# Nanobody variants against a bacterial acyl carrier protein

The starting design is a nanobody modelled against a bacterial acyl carrier protein, which it meets with CDR3, CDR2 and one face of its framework. All structures and changes in binding described here come from computation, not measurement.

Target sequence: MNSIQNDVRNFVAENFLFGEDPASLHNDDSFLETGIIDSTGVLELVAFIEDHYDVAVDDDELVPENLDSIDRLITFIESKLKELA

Starting design: EVQLLESGGGEVQPGGSLRLSCAASGFTFSNYAMSWYRQAPGKQREWVSTIISDGLTVYAESVKGRFTISRDNAKNTLYLQMSSLRAEDTAVYYCATADPSGPEGEFVFPKYWGQGTLVTVKP

The predicted pose of the binder on its target:
Amino acid sequence: MNSIQNDVRNFVAENFLFGEDPASLHNDDSFLETGIIDSTGVLELVAFIEDHYDVAVDDDELVPENLDSIDRLITFIESKLKELA
Amino acid sequence: EVQLLESGGGEVQPGGSLRLSCAASGFTFSNYAMSWYRQAPGKQREWVSTIISDGLTVYAESVKGRFTISRDNAKNTLYLQMSSLRAEDTAVYYCATADPSGPEGEFVFPKYWGQGTLVTVKP
Repeated sequence: MNSIQNDVRNFVAENFLFGEDPASLHNDDSFLETGIIDSTGVLELVAFIEDHYDVAVDDDELVPENLDSIDRLITFIESKLKELA
Repeated sequence: EVQLLESGGGEVQPGGSLRLSCAASGFTFSNYAMSWYRQAPGKQREWVSTIISDGLTVYAESVKGRFTISRDNAKNTLYLQMSSLRAEDTAVYYCATADPSGPEGEFVFPKYWGQGTLVTVKP
């Protein structure tokens, strides 16, 4: 749990916050509503998840329910890792 | 240029049904994913369902089994068939699509939005 949160928060901060305080990003903040991640950013995020966790993200999984916040990403990654176990 | 126009909203009793339509123009409709979102008063926009160009459909857990997304590429029209409606389905429903020149990731966060159609499920 904590390591996935750290991985995801670090990736988002380094790639999308651009000098903003990482503490200002709450885990339940919507990426759509805040605008911090655009369409190109979603592709970068998916590539990060696939590379870092050695999982595959299917087309039907590319939905806001899985990807629209830090909390949703943590839950999604956890579910993908469970499938591998 | 890209235009999305929703219709079919209205008042309905709990347990009732409605069919929403979205007329699309200004892009090659059949090439792009189309989505429905909704926004209840005082809440953030909530994703409802997506249909991609090859016909694959995905749904939010809150609507699975009650809502059906479909498209008619010959008419450039997106549909949402809603059934077993509940008070919590009351919202303005929006049709949305990605940037027509954008990559596949645009399916997640649409760029173009309609004006919305109001669905009210009476308590």

Residues are numbered sequentially along each chain, not by an antibody scheme. In CDR3, Val108 and Phe109 lie on a largely hydrophobic target surface around Val42. Leu56 and Val58 of CDR2 sit by the target's Asp60. In the framework, Tyr37 and Trp113 touch target Leu32, Trp47 covers target Val63 to Glu65, and Arg45 forms a salt bridge with target Glu33.

## Trial 1

Problem: Binder Val108 rests against the target's Val42, Leu62, Pro64 and Leu67. What does V108D do?

Solution: It is predicted to diminish binding sharply, and the starting design stays. No reliable pose emerges, probably because burying a carboxylate among nonpolar side chains strips away its water without compensation.

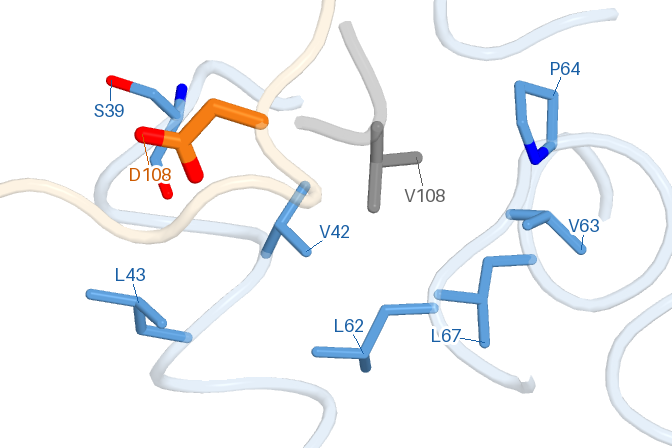
V108D laid onto the earlier pose, with the old side chain gray, the new one orange, and target residues including Val42, Leu62 and Pro64 blue. Here and below, any dashes link polar atoms that lie close in one sampled model; the text follows the consensus of the predictions, so the two can differ.

## Trial 2

Problem: Tyr59 of CDR2 only grazes the target's Glu65. How does Y59R fare?

Solution: Predicted binding is essentially unchanged, so Tyr59 remains. Arginine also just grazes Glu65, suggesting that no useful charge pair forms. Some CDR3 contacts shift, with no net benefit.

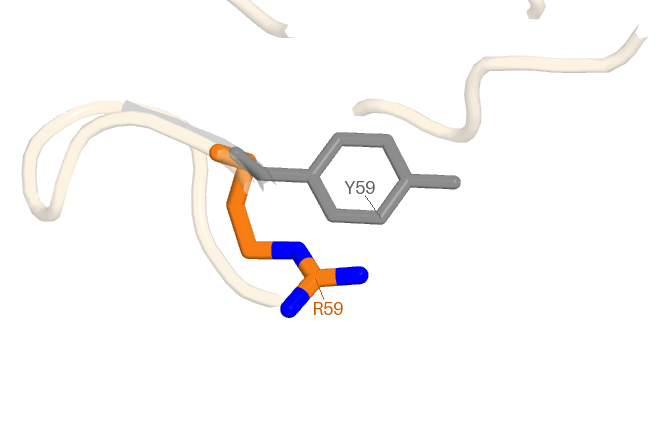
Y59R, with no target residue near enough to draw.

## Trial 3

Problem: Binder Phe109 lies against the target's Phe31, Leu32, Val42 and Asp68. What follows from F109V?

Solution: The mutation is predicted to diminish binding and is dropped. The variant cannot be placed with confidence. Valine is hydrophobic, but presumably cannot span the surface that the ring covers.

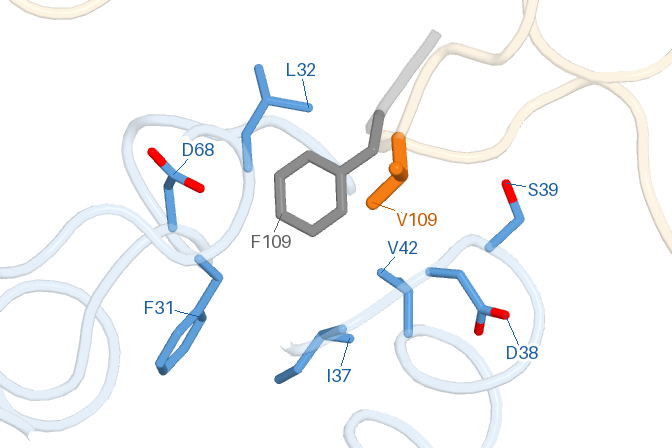
F109V beside target residues including Phe31, Leu32, Val42 and Asp68.

## Trial 4

Problem: Val58 of CDR2 touches the target's Asp60 and Val63. What is the effect of V58A?

Solution: Alanine is predicted to diminish binding, so valine stays. The pose is uncertain, but a lone methyl group probably gives up packing against these residues.

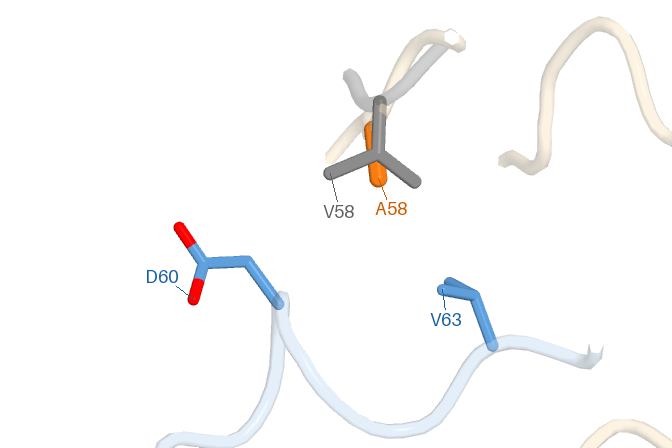
V58A with target Asp60 and Val63.

## Trial 5

Problem: F109R replaces the binder ring that contacts target Phe31, Leu32, Val42 and Asp68. How does arginine do?

Solution: Predicted binding is greatly diminished, and Phe109 is retained. There is no dependable pose to inspect. Arginine could in principle pair with Asp68, but the cost of a charge in mostly nonpolar surroundings likely dominates.

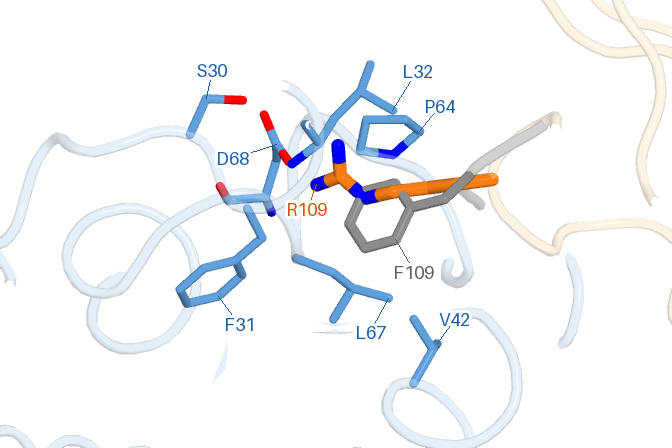
F109R laid onto the earlier pose, near target Phe31, Leu32, Val42 and Asp68.

## Trial 6

Problem: Gly105 of CDR3 brushes the target's Ser39, Val42 and Leu43. What happens with G105I?

Solution: Binding is predicted to stay about level, and glycine is kept. Ile105 meets target Leu43, while binder Glu106 loses its contact with target Ser39. The gain and loss may cancel.

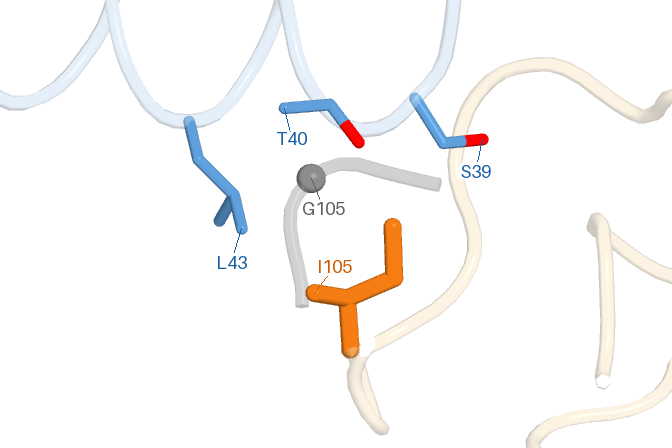
G105I with target Ser39, Thr40 and Leu43, the old binder laid onto the new pose.

## Trial 7

Problem: G105A adds a methyl group to the same glycine, at the fringe of target Ser39, Val42 and Leu43. What results?

Solution: Predicted binding hardly moves, so the mutation is not adopted. Ala105 makes no consistent target contact. With glycine, alanine and isoleucine faring alike, this position seems to contribute little.

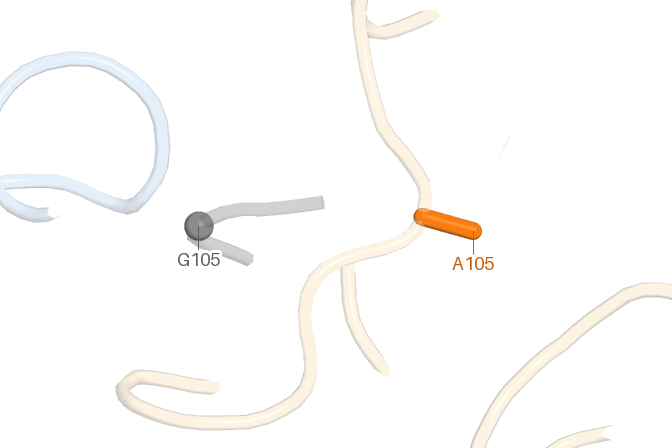
G105A, the old binder laid onto the new pose, with no target residue near enough to draw.

## Trial 8

Problem: Phe107 of CDR3 has no consistent contact with the target. What does F107W do?

Solution: It is predicted to boost binding, and this variant becomes the best design so far. Trp107 lies against target Leu62. The larger ring system probably reaches hydrophobic surface that phenylalanine does not hold.

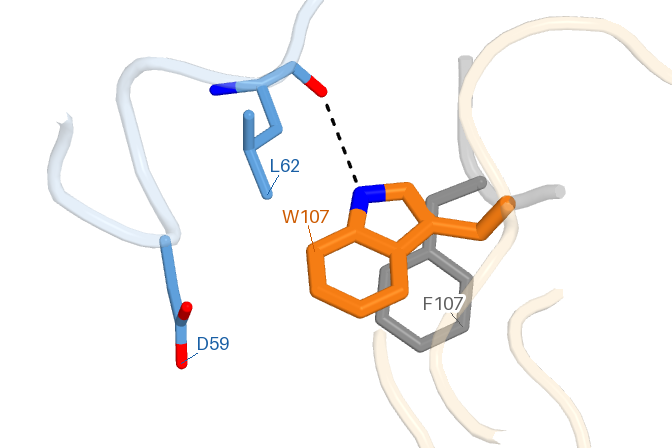
F107W with target Asp59 and Leu62.

## Trial 9

Problem: In the best design so far, Glu106 of CDR3 touches target Ser39 and Leu43. How does E106Y compare?

Solution: The prediction shows little change in binding, and Glu106 stays. Tyrosine keeps both contacts and adds target Val42, so touching more residues need not improve a design.

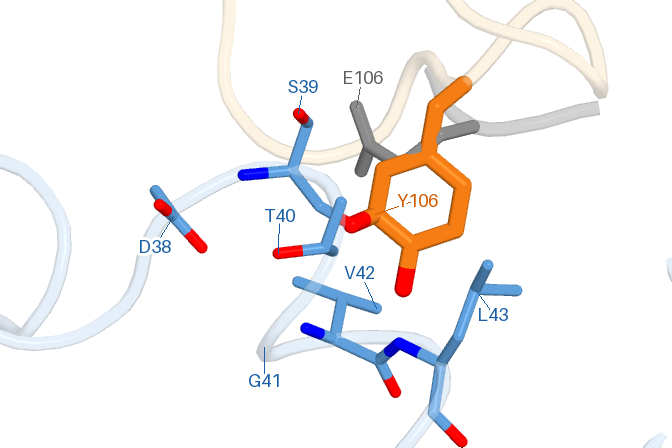
E106Y beside target residues including Ser39, Val42 and Leu43.

## Trial 10

Problem: Binder Val58 still contacts target Asp60 and Val63. What comes of V58M?

Solution: Methionine is predicted to boost binding and is carried forward with Trp107. It touches the same residues, so the contacts alone do not explain the gain. Given the loss with alanine, a longer, flexible side chain may fill this space more fully.

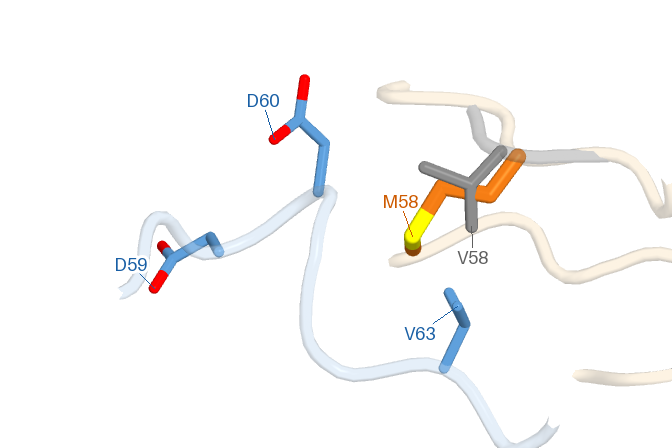
V58M with target Asp59, Asp60 and Val63.

## Trial 11

Problem: Binder Val108 sits among target Val42, Leu62, Pro64 and Leu67. What comes of V108M?

Solution: Here methionine is predicted to diminish binding, and valine remains. Met108 adds target Val63 to its contacts. However, binder Phe109 trades target Phe31 and Asp68 for Ser39, and binder Arg45 loses a backbone hydrogen bond to target Glu33. The extra length may push other parts of the interface out of place.

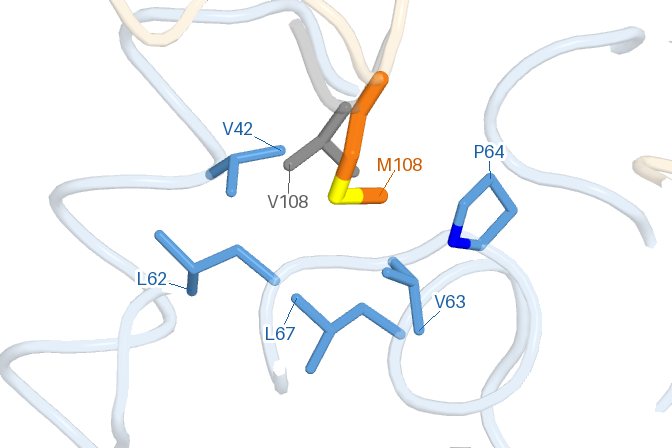
V108M with target Val42, Leu62, Val63, Pro64 and Leu67.

## Trial 12

Problem: Pro103 of CDR3 now rests on target Thr40 and Leu43. How does P103L fare?

Solution: A boost in binding is predicted, and Leu103 joins Trp107 and Met58 in the best design so far. Leucine keeps only the Leu43 contact, while binder Glu104 settles against target Asp59 despite their like charges. These contacts do not readily explain the gain; replacing rigid proline may let the loop sit better.

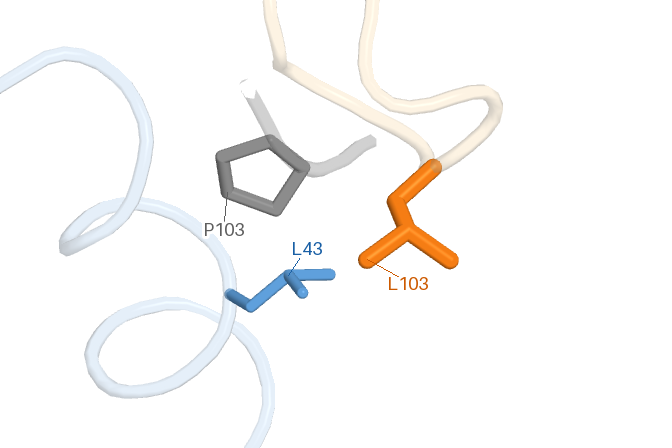
P103L with target Leu43, the old binder laid onto the new pose.

## Trial 13

Problem: Binder Phe109 now touches target Ile37 and Asp38 as well as Phe31, Leu32, Val42 and Asp68. What does F109D do?

Solution: Aspartate is predicted to diminish binding severely and is discarded. No trustworthy pose is found. The mutation likely both removes hydrophobic packing and sets a negative charge near the target's aspartates.

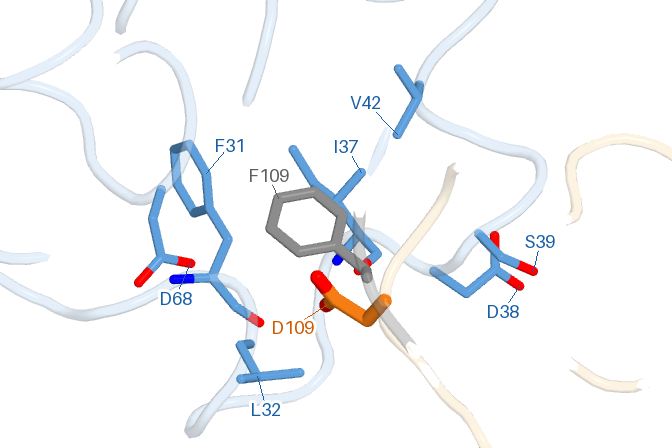
F109D laid onto the earlier pose, near target Phe31, Leu32, Asp38 and Asp68.

## Trial 14

Problem: F109N puts a neutral amide where the binder's ring meets target Phe31, Leu32 and their neighbours. What is the effect?

Solution: Predicted binding is again much diminished, and Phe109 stays. The pose is unresolved. Since asparagine is uncharged, repulsion is probably not the whole explanation for the aspartate result.

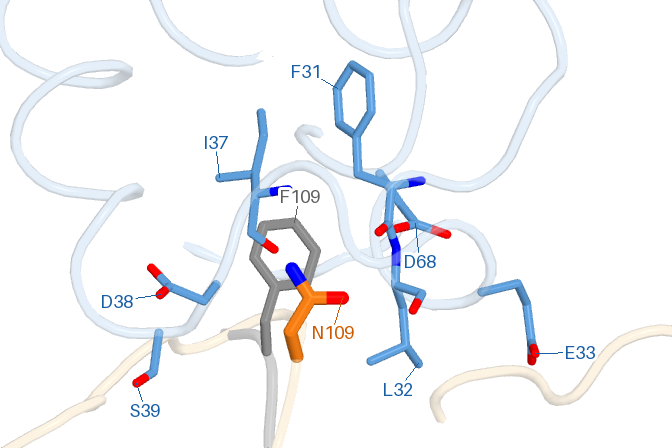
F109N laid onto the earlier pose, near target Phe31, Leu32, Ile37 and Asp68.

## Trial 15

Problem: F109V is now made alongside Met58, Leu103 and Trp107, with the old ring's contacts extending to target Ile37 and Asp38. How does it fare?

Solution: Relative to the best design so far, it is predicted to diminish binding greatly and is not kept. It again lacks a reliable pose. The gains elsewhere apparently cannot replace the ring.

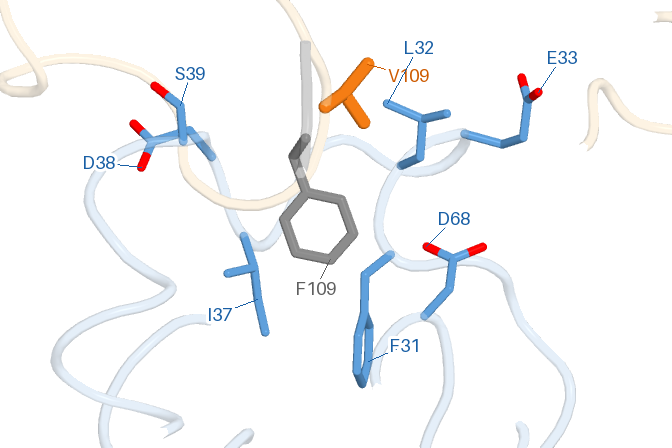
F109V laid onto the earlier pose, near target Phe31, Leu32, Ile37 and Asp38.

## Trial 16

Problem: F109L puts leucine where the binder's ring meets target Phe31, Leu32, Ile37, Asp38, Val42 and Asp68. What happens?

Solution: Leucine too is predicted to diminish binding steeply, leaving Phe109 in place. No convincing pose results. Hydrophobicity alone seems insufficient, and the site probably depends on the ring's size and flat shape.

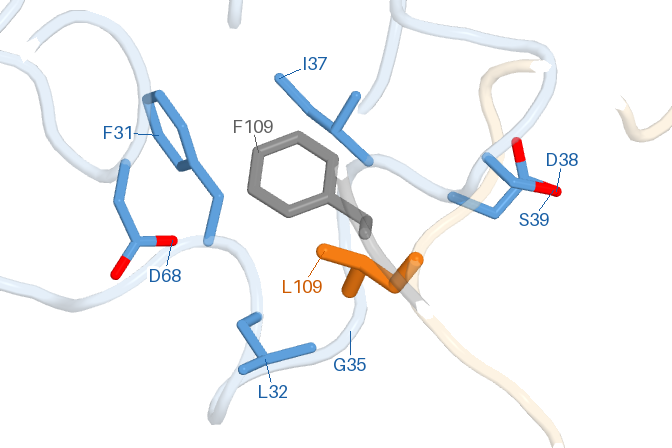
F109L laid onto the earlier pose, near target Phe31, Leu32, Ile37 and Asp68.

## What this target wants from a binder

The best design overall carries V58M+P103L+F107W. It is predicted to bind far better than the start, with moderate confidence in the modelled interface.

Final design: EVQLLESGGGEVQPGGSLRLSCAASGFTFSNYAMSWYRQAPGKQREWVSTIISDGLTMYAESVKGRFTISRDNAKNTLYLQMSSLRAEDTAVYYCATADPSGLEGEWVFPKYWGQGTLVTVKP

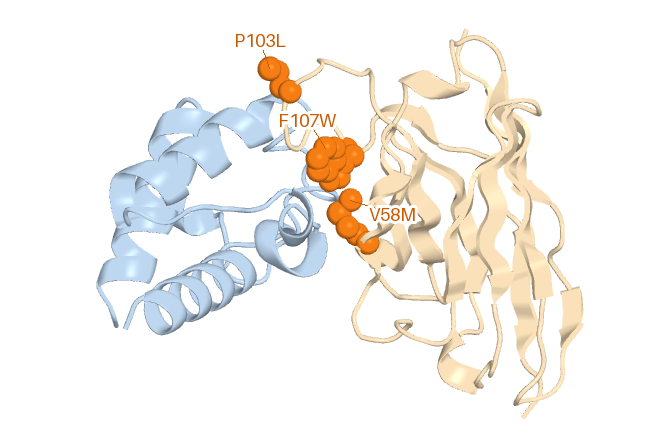
The final complex, target pale blue and binder pale orange, with the side chains of V58M+P103L+F107W as orange spheres.

The predictions favor a hydrophobic CDR3 core, with aromatic Phe109 against target Phe31, Leu32 and Val42, and compact Val108 against target Val42, Leu62, Pro64 and Leu67. Around it, they favor methionine at binder position 58, leucine at 103 and tryptophan at 107, which in the final model also touches target Asp59 and hydrogen-bonds to the backbone of target Leu62. The framework contacts of Tyr37, Arg45, Trp47 and Trp113 persist, though no trial mutates these residues.

The mutations tried at binder positions 59, 105 and 106 make little predicted difference. The predictions argue against shrinking position 58 to alanine, putting a negative charge or a longer side chain at 108, and replacing the ring at 109 with a charged, polar or aliphatic group.